A tryptophan set in a loop, with hydrophobic strand residues to one side and a glycine-bearing helix to the other, was the landmark of this site. The target was a pyridoxamine 5'-phosphate oxidase N-terminal domain-containing protein from the Terrabacteria group, and the binder was a helical miniprotein of 81 residues. Every structure and every change in binding described here was computed by a model, not measured.

Target sequence: MIDPTKPKDAHAEERLRTDQIAWIGTVRPDGRPHLVPIWFLWEGESVLFFSKEDQKIRNLTHNPRATLSLDDTKFGGDVVLMEAEAELLARPSAEVVPPAYFEKYAAGIEGLGMTPEEMTATYRQAVRLRPTRFVSW

Starting binder: SEEELRKEVEKLEKKLEEIKAYLRSNPPDPDDEEVKEKLMELLEEIRRAIEQYSKVATSPEEKELIKKLYQLYAIVVMLLQ

Predicted starting complex, target first:
Amino acid sequence: MIDPTKPKDAHAEERLRTDQIAWIGTVRPDGRPHLVPIWFLWEGESVLFFSKEDQKIRNLTHNPRATLSLDDTKFGGDVVLMEAEAELLARPSAEVVPPAYFEKYAAGIEGLGMTPEEMTATYRQAVRLRPTRFVSW
Amino acid sequence: SEEELRKEVEKLEKKLEEIKAYLRSNPPDPDDEEVKEKLMELLEEIRRAIEQYSKVATSPEEKELIKKLYQLYAIVVMLLQ
Repeated sequence: MIDPTKPKDAHAEERLRTDQIAWIGTVRPDGRPHLVPIWFLWEGESVLFFSKEDQKIRNLTHNPRATLSLDDTKFGGDVVLMEAEAELLARPSAEVVPPAYFEKYAAGIEGLGMTPEEMTATYRQAVRLRPTRFVSW
Repeated sequence: SEEELRKEVEKLEKKLEEIKAYLRSNPPDPDDEEVKEKLMELLEEIRRAIEQYSKVATSPEEKELIKKLYQLYAIVVMLLQ
């Protein structure tokens, strides 16, 4: 649980708001781990991301347990990790995406050569991660 | 310095645009290793710039340029997938 009155938790939350890349860990049906990068939005109590219907989504269909780590660890000295339960949202990304996501990733979406509409059509599966445990240092 | 960091950001932005232009002119088969190698080299350059300049960036202008490096990094990561 993040407590914003603690300096380390305030720092971790600022990083969740601003960092561009996280890695999501999921588990295949046969138990093998899977780890890939995502773009994500911290919504204050949960993480929202949008995905193609690929391996991580197939994994989450069978097992909603996930882990997430921010990509930049400053050589291991500034780390934000969570354990989470995933919810695969029934509504497509275009109906779920908040304006804050586009504000965070405007340069990135343009850099992919996409319009916002093309981005949500390509990454059509919305996923909400609800943290069950935080670790940071 | 801010000027050095700004030139580095501009250089890296230009390299990304060159790769994207190449891709528009030469749509690859899914396993085109040449484009993947170019993207990986660019990713390493961006990472090194972040390491070098984050230690010394103090002004709002320098911090904004560091933010641009992270944005470029995130774009290249997604293109590699």

At the start, the binder made most of its contacts through helix 3. Its Ala74 and Val77 lay against the target's Ile21, Met78 against Trp39 and Tyr123, and Ile75 and Leu79 along the target helix carrying Gly108, Gly111 and Leu112. The backbone of binder Ala74 hydrogen-bonded to Trp39.

The first mutant combined glutamate 51 to aspartate with isoleucine 75 to valine, and was predicted to bind about as tightly as the starting design. Glu51, in binder helix 2, had only grazed the target's Phe75, and the shorter aspartate had no stable partner. Val75 kept the contacts with target Gly108 and Gly111 and added Leu112. Neither replacement was kept.

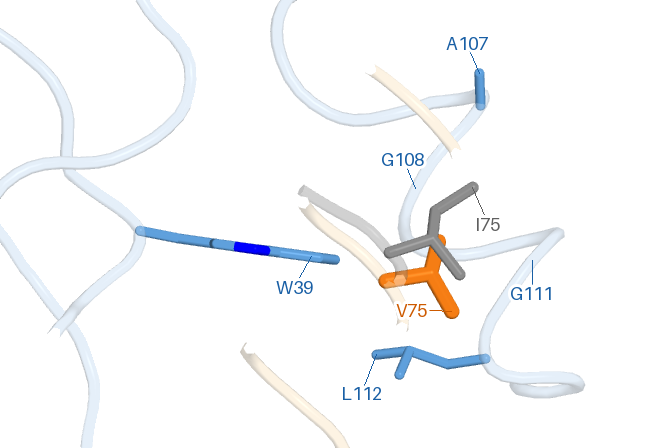
Isoleucine 75 to valine near target Gly108, Gly111 and Leu112, with the old side chain in gray, the new one in orange and target residues in blue. Dashes in these pictures mark polar contacts in a single prediction; some don't hold up in repeat predictions, and the text doesn't count them.

According to the prediction, isoleucine 75 to valine on its own bound no differently from the starting design. The valine again met the same stretch of target helix, and binder Ala74 settled against Trp39. Glycines leave a helix surface flat, and apparently either branched side chain could cover it. Isoleucine stayed.

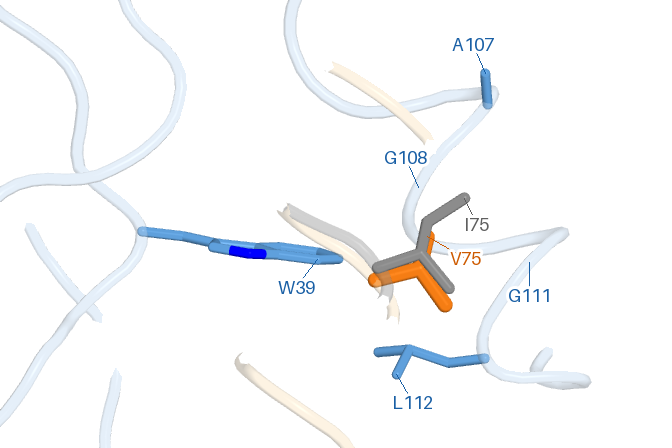
Isoleucine 75 to valine beside target Trp39, Gly108, Gly111 and Leu112.

The aspartate 31 to glutamate mutant looked neither better nor worse in the model. Neither acid at this binder loop position held a lasting contact with the target, and the aspartate was retained.

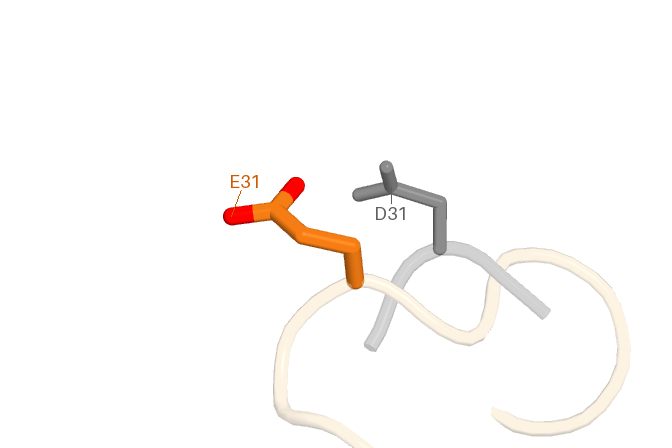
Aspartate 31 to glutamate, with no target residue near enough to draw.

With glutamine 81 to glutamate, predicted affinity was essentially unchanged. The binder's terminal glutamine had rested on target Pro37 and hydrogen-bonded to its backbone. Glutamate gave that up for a salt bridge to target Lys56, but also came near the like charge of Asp54. Gains and costs may have cancelled, and it was not adopted.

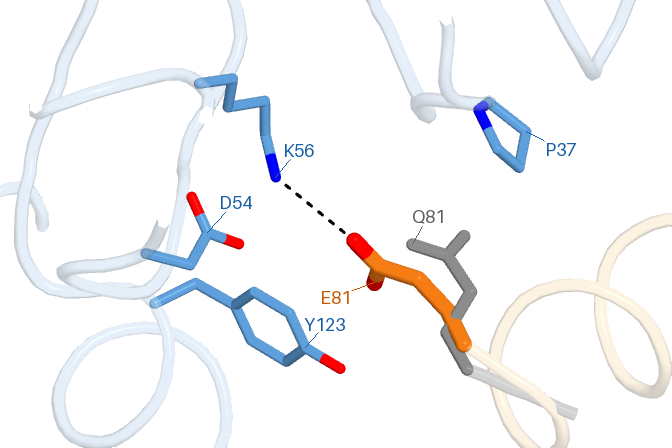
Glutamine 81 to glutamate among target Pro37, Asp54, Lys56 and Tyr123.

Methionine 78 to proline gave a binder predicted to be far tighter than the starting design. Like the methionine, the proline touched target Trp39 and Tyr123, but it also reached Leu112, and its backbone hydrogen-bonded to Tyr123. The whole binder shifted: its Tyr73 came against target Ile21 and Asp71, and its Val77 reached Ile38, while Ala74 left Ile21, Ile75 left Gly108, and Gln81 lost its bond to Pro37. Proline usually disrupts a helix, but this close to the end it probably cost little, and its compact ring may have allowed the new seating. This became the best design so far.

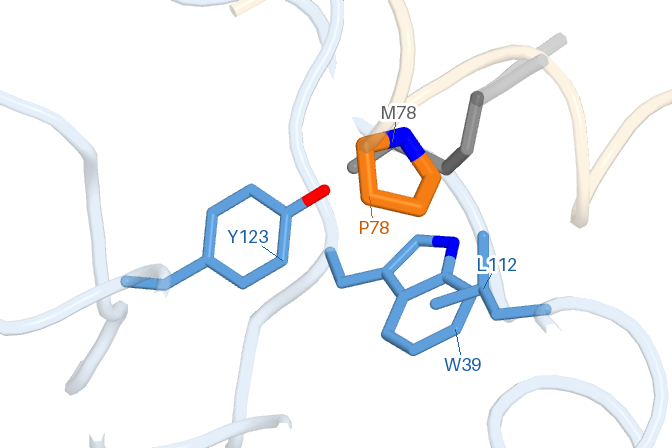
Methionine 78 to proline beside target Trp39, Leu112 and Tyr123.

According to the prediction, arginine 24 to lysine together with alanine 74 to leucine bound better than the best design so far. Position 24, in binder helix 1, had no firm contact with either residue. Leu74 preserved the backbone hydrogen bond to target Trp39 and spread its side chain across Gln20, Ile21, Trp39, Tyr105 and Gly108. Filling that largely nonpolar space was the likely source of the gain, although the leucine was never tried alone. Both replacements were carried forward.

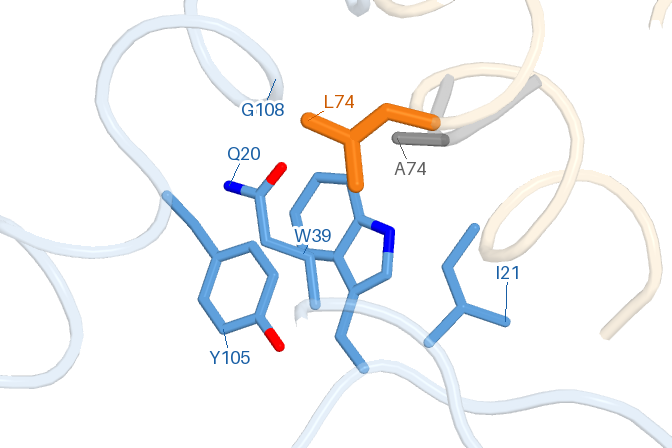
Alanine 74 to leucine amid target Gln20, Ile21, Trp39, Tyr105 and Gly108.

The mutant with methionine 40 to glutamine and valine 77 to alanine looked like a worse binder in the model than the best design so far. Met40, in binder helix 2, had brushed target Trp23, and glutamine lost that touch. Val77 had spanned target Ile21, Pro37, Ile38 and Trp39, whereas alanine reached only Pro37 and Ile38. Binder Ile75 regained Gly108, but the pair was dropped.

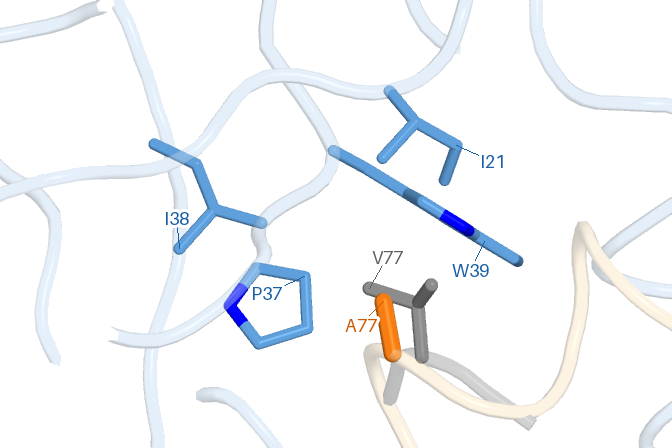
Valine 77 to alanine facing target Ile21, Pro37, Ile38 and Trp39.

With lysine 20 to isoleucine and valine 77 to alanine, predicted affinity fell below that of the best design so far. The lysine, in binder helix 1, had hydrogen-bonded to the backbone of target Gly111, which an isoleucine side chain cannot do. Ala77 again fell short of Ile21 and Trp39. Two losses sharing that alanine suggested an underfilled hydrophobic patch, though the accompanying replacements could each have contributed. Neither replacement was retained.

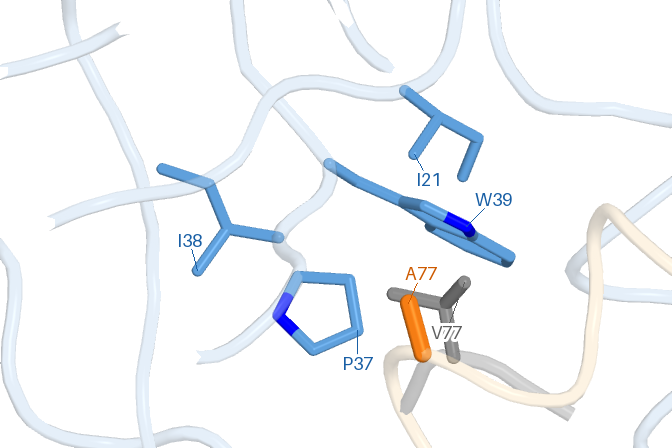
Valine 77 to alanine, with target Ile21, Pro37, Ile38 and Trp39 around it.

Isoleucine 75 to serine with valine 77 to tyrosine produced a binder predicted to be far looser than the best design so far. Ser75 still lay along the target's glycine-bearing helix, but Tyr77 kept only Ile21 and Pro37, losing Ile38 and Trp39. Binder Tyr73 also let go of Ile21 and of its hydrogen bond to Asp71, and binder Leu43 left Trp23, despite new contacts from Lys20 and Gln81. The bulky ring may have prised the surfaces apart, but a polar serine on a nonpolar face could also have hurt. The mutant was set aside.

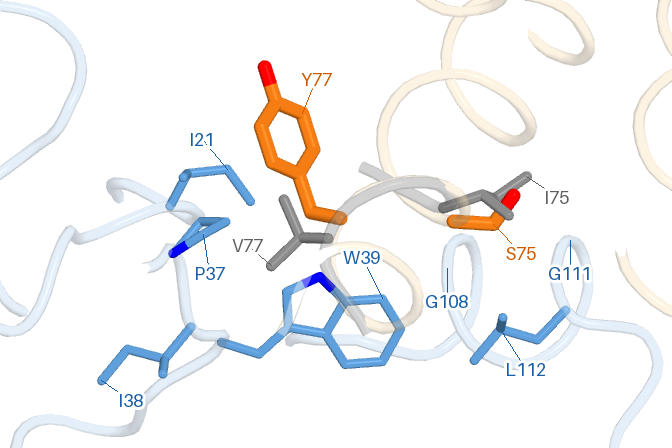
Valine 77 to tyrosine and isoleucine 75 to serine, with target Ile21, Pro37, Trp39, Gly111 and Leu112 among the residues shown.

According to the prediction, leucine 43 to lysine bound worse than the best design so far. The leucine, in binder helix 2, had leaned on target Trp23. Lysine hardly reached it, and binder Leu80 lost Pro37 as well. A flexible, charged side chain seemed a poor cover for the indole ring, so leucine stayed.

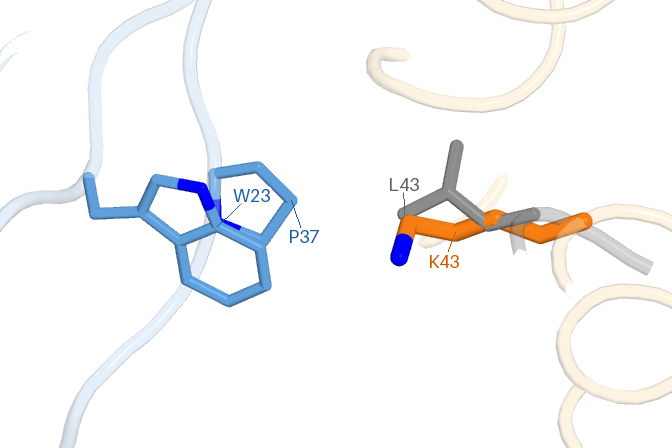
Leucine 43 to lysine next to target Trp23 and Pro37.

The tyrosine 73 to valine mutant looked like a much worse binder in the model, and was discarded. The tyrosine had laid its ring against target Ile21 and Asp71 while hydrogen-bonding to the aspartate. Valine, short and without a hydroxyl, only skimmed Ile21. Binder Leu43 and Leu80 also lost their hold on Trp23 and Pro37, suggesting that the tyrosine had steadied that whole flank.

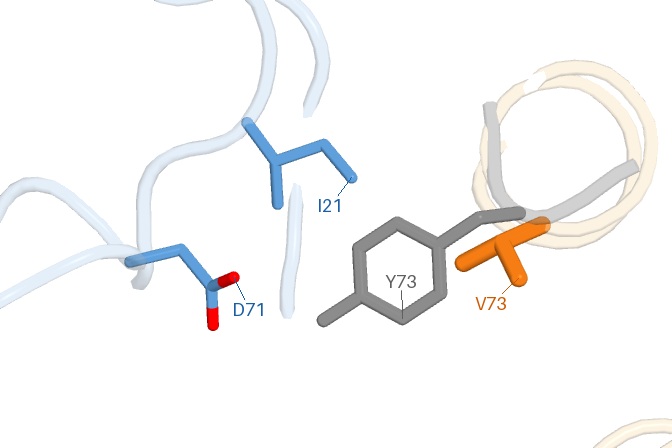
Tyrosine 73 to valine opposite target Ile21 and Asp71.

With leucine 43 to phenylalanine, predicted affinity rose above that of the best design so far. The phenylalanine kept the contact with target Trp23 and extended to Pro37. Aromatic rings sit well against both indole and proline, and together with the lysine result this pointed to a preference for broad nonpolar surface here. The replacement was carried forward.

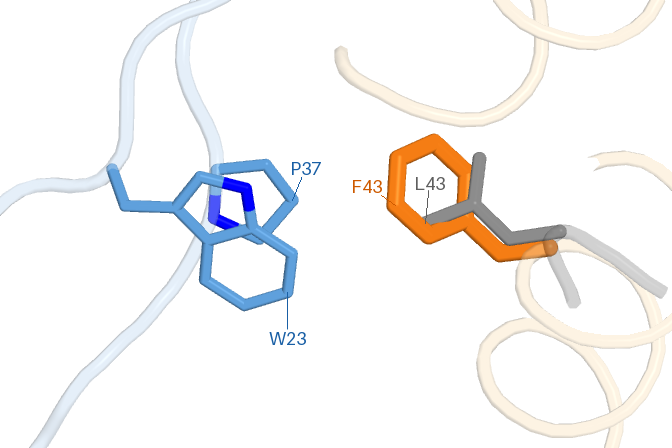
Leucine 43 to phenylalanine next to target Trp23 and Pro37.

Isoleucine 75 to valine, in this new background, was predicted to bind as tightly as the best design so far. Valine added target Gly108 to the isoleucine's Gly111 and Leu112. Small gains at binder Gln71 and Leu74 came with looser packing of Tyr73 against target Asp71. Nothing was gained overall, and isoleucine remained.

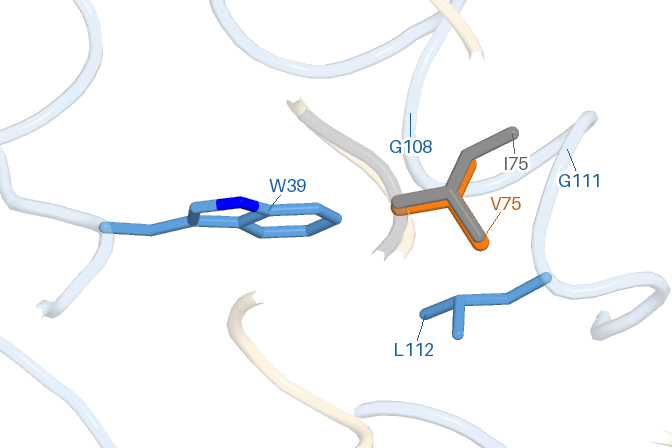
Isoleucine 75 to valine near target Trp39, Gly108, Gly111 and Leu112.

According to the prediction, aspartate 31 to glutamate bound no differently from the best design so far. By now the binder's aspartate had formed a salt bridge with target Arg58, which the glutamate did not maintain. Such a peripheral ion pair, competing with water, was probably worth little. The aspartate was left in place.

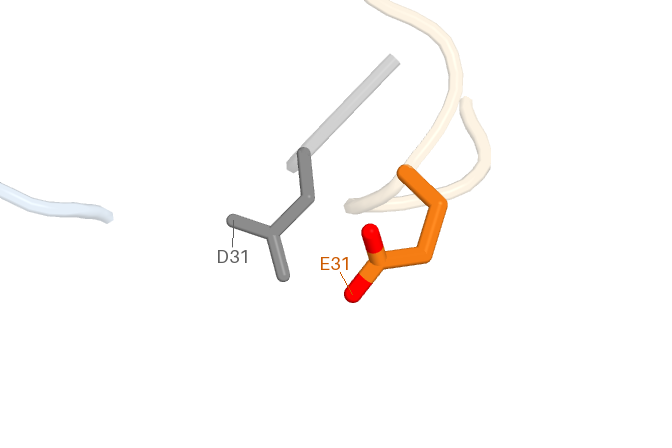
Aspartate 31 to glutamate, with the old binder laid onto the new pose and no target residue close enough to draw.

The glutamate 8 to aspartate mutant looked no stronger or weaker in the model, and was not kept. This position in binder helix 1 did not engage the target with either acid.

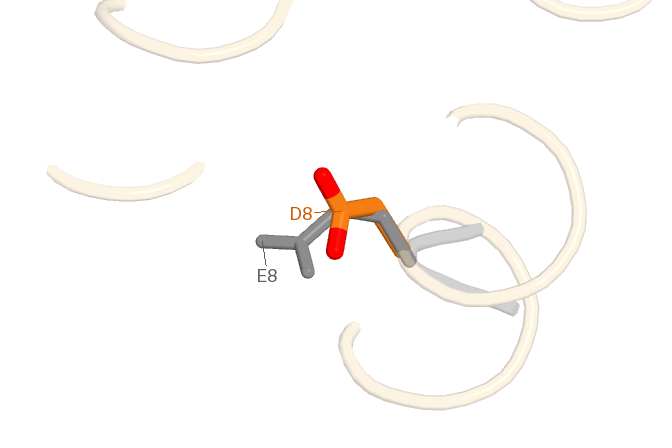
Glutamate 8 to aspartate, with no target residue within drawing range.

With proline 78 to alanine, predicted affinity was lower than for the best design so far. Alanine kept target Trp39 and Leu112 and the backbone hydrogen bond to Tyr123, but no longer nestled against that tyrosine. Binder Gln81 lost its hydrogen bonds to target Ser51 and Lys52, and new contacts from binder Gln71, Leu74 and Leu79 did not compensate. Since both a longer and a smaller side chain had fared worse, the proline's particular shape, or its constraint on the backbone, seemed to matter. It stayed.

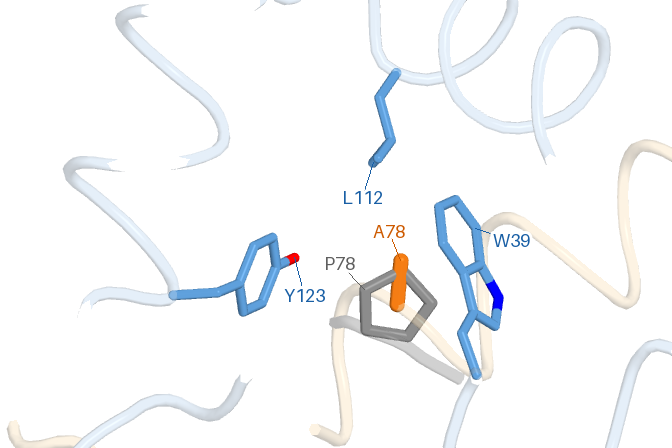
Proline 78 to alanine beside target Trp39, Leu112 and Tyr123.

Proline 28 to alanine gave a binder predicted to be about as tight as the best design so far. This proline sat in a binder loop with no persistent target contact, and alanine made none either, so the replacement was passed over.

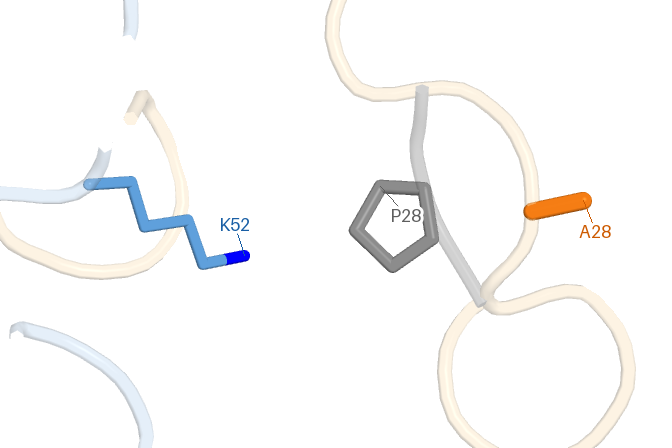
Proline 28 to alanine, with target Lys52 nearby.

According to the prediction, phenylalanine 43 to lysine with valine 77 to leucine bound far worse than the best design so far, and was not kept. The model could not place this binder reliably, so there were no new contacts to interpret. Phe43 had covered target Trp23 and Pro37, and Val77 the adjoining patch. Lysine at 43 had already been unfavorable alone, which left the leucine's share unknown.

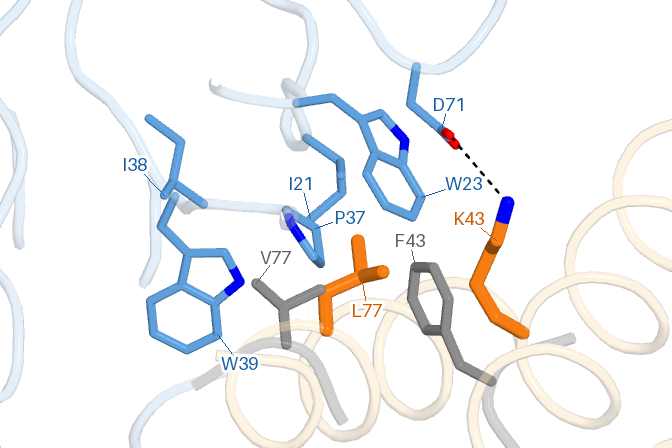
Valine 77 to leucine and phenylalanine 43 to lysine, with target Ile21, Trp23, Pro37, Ile38, Trp39 and Asp71.

The best design overall carried methionine 78 to proline, arginine 24 to lysine, alanine 74 to leucine and leucine 43 to phenylalanine. Its interface was modelled with confidence, and it was predicted to bind far better than the starting design.

Final binder: SEEELRKEVEKLEKKLEEIKAYLKSNPPDPDDEEVKEKLMELFEEIRRAIEQYSKVATSPEEKELIKKLYQLYLIVVPLLQ

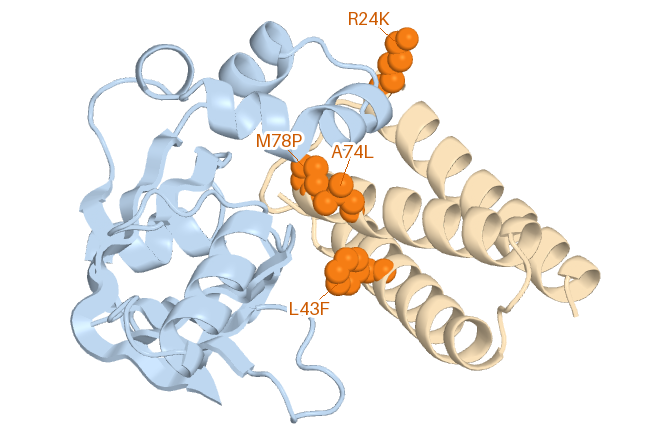
The whole final complex, with the target in pale blue, the binder in pale orange and the side chains that differ from the start as orange spheres.

The predictions favored close-fitting nonpolar side chains around the target's Trp39, supplied mainly by binder helix 3. That meant proline at 78 against Trp39, Leu112 and Tyr123, and probably leucine at 74, reaching from Ile21 to Tyr105. Valine at 77 suited the patch from Ile21 to Trp39: every mutant that shrank or enlarged it did worse, though always alongside another replacement. Aromatic rings were favored on the flank, with tyrosine at 73 lying on target Ile21 and hydrogen-bonding to Asp71, and phenylalanine at 43 covering Trp23 and Pro37. Position 75 accepted isoleucine or valine against the target's glycines, and the replacements tried at binder positions 8, 28, 31 and 81 made little difference. The things to avoid, on these predictions, were lysine facing Trp23, a small side chain in place of Tyr73, and giving up the proline at 78.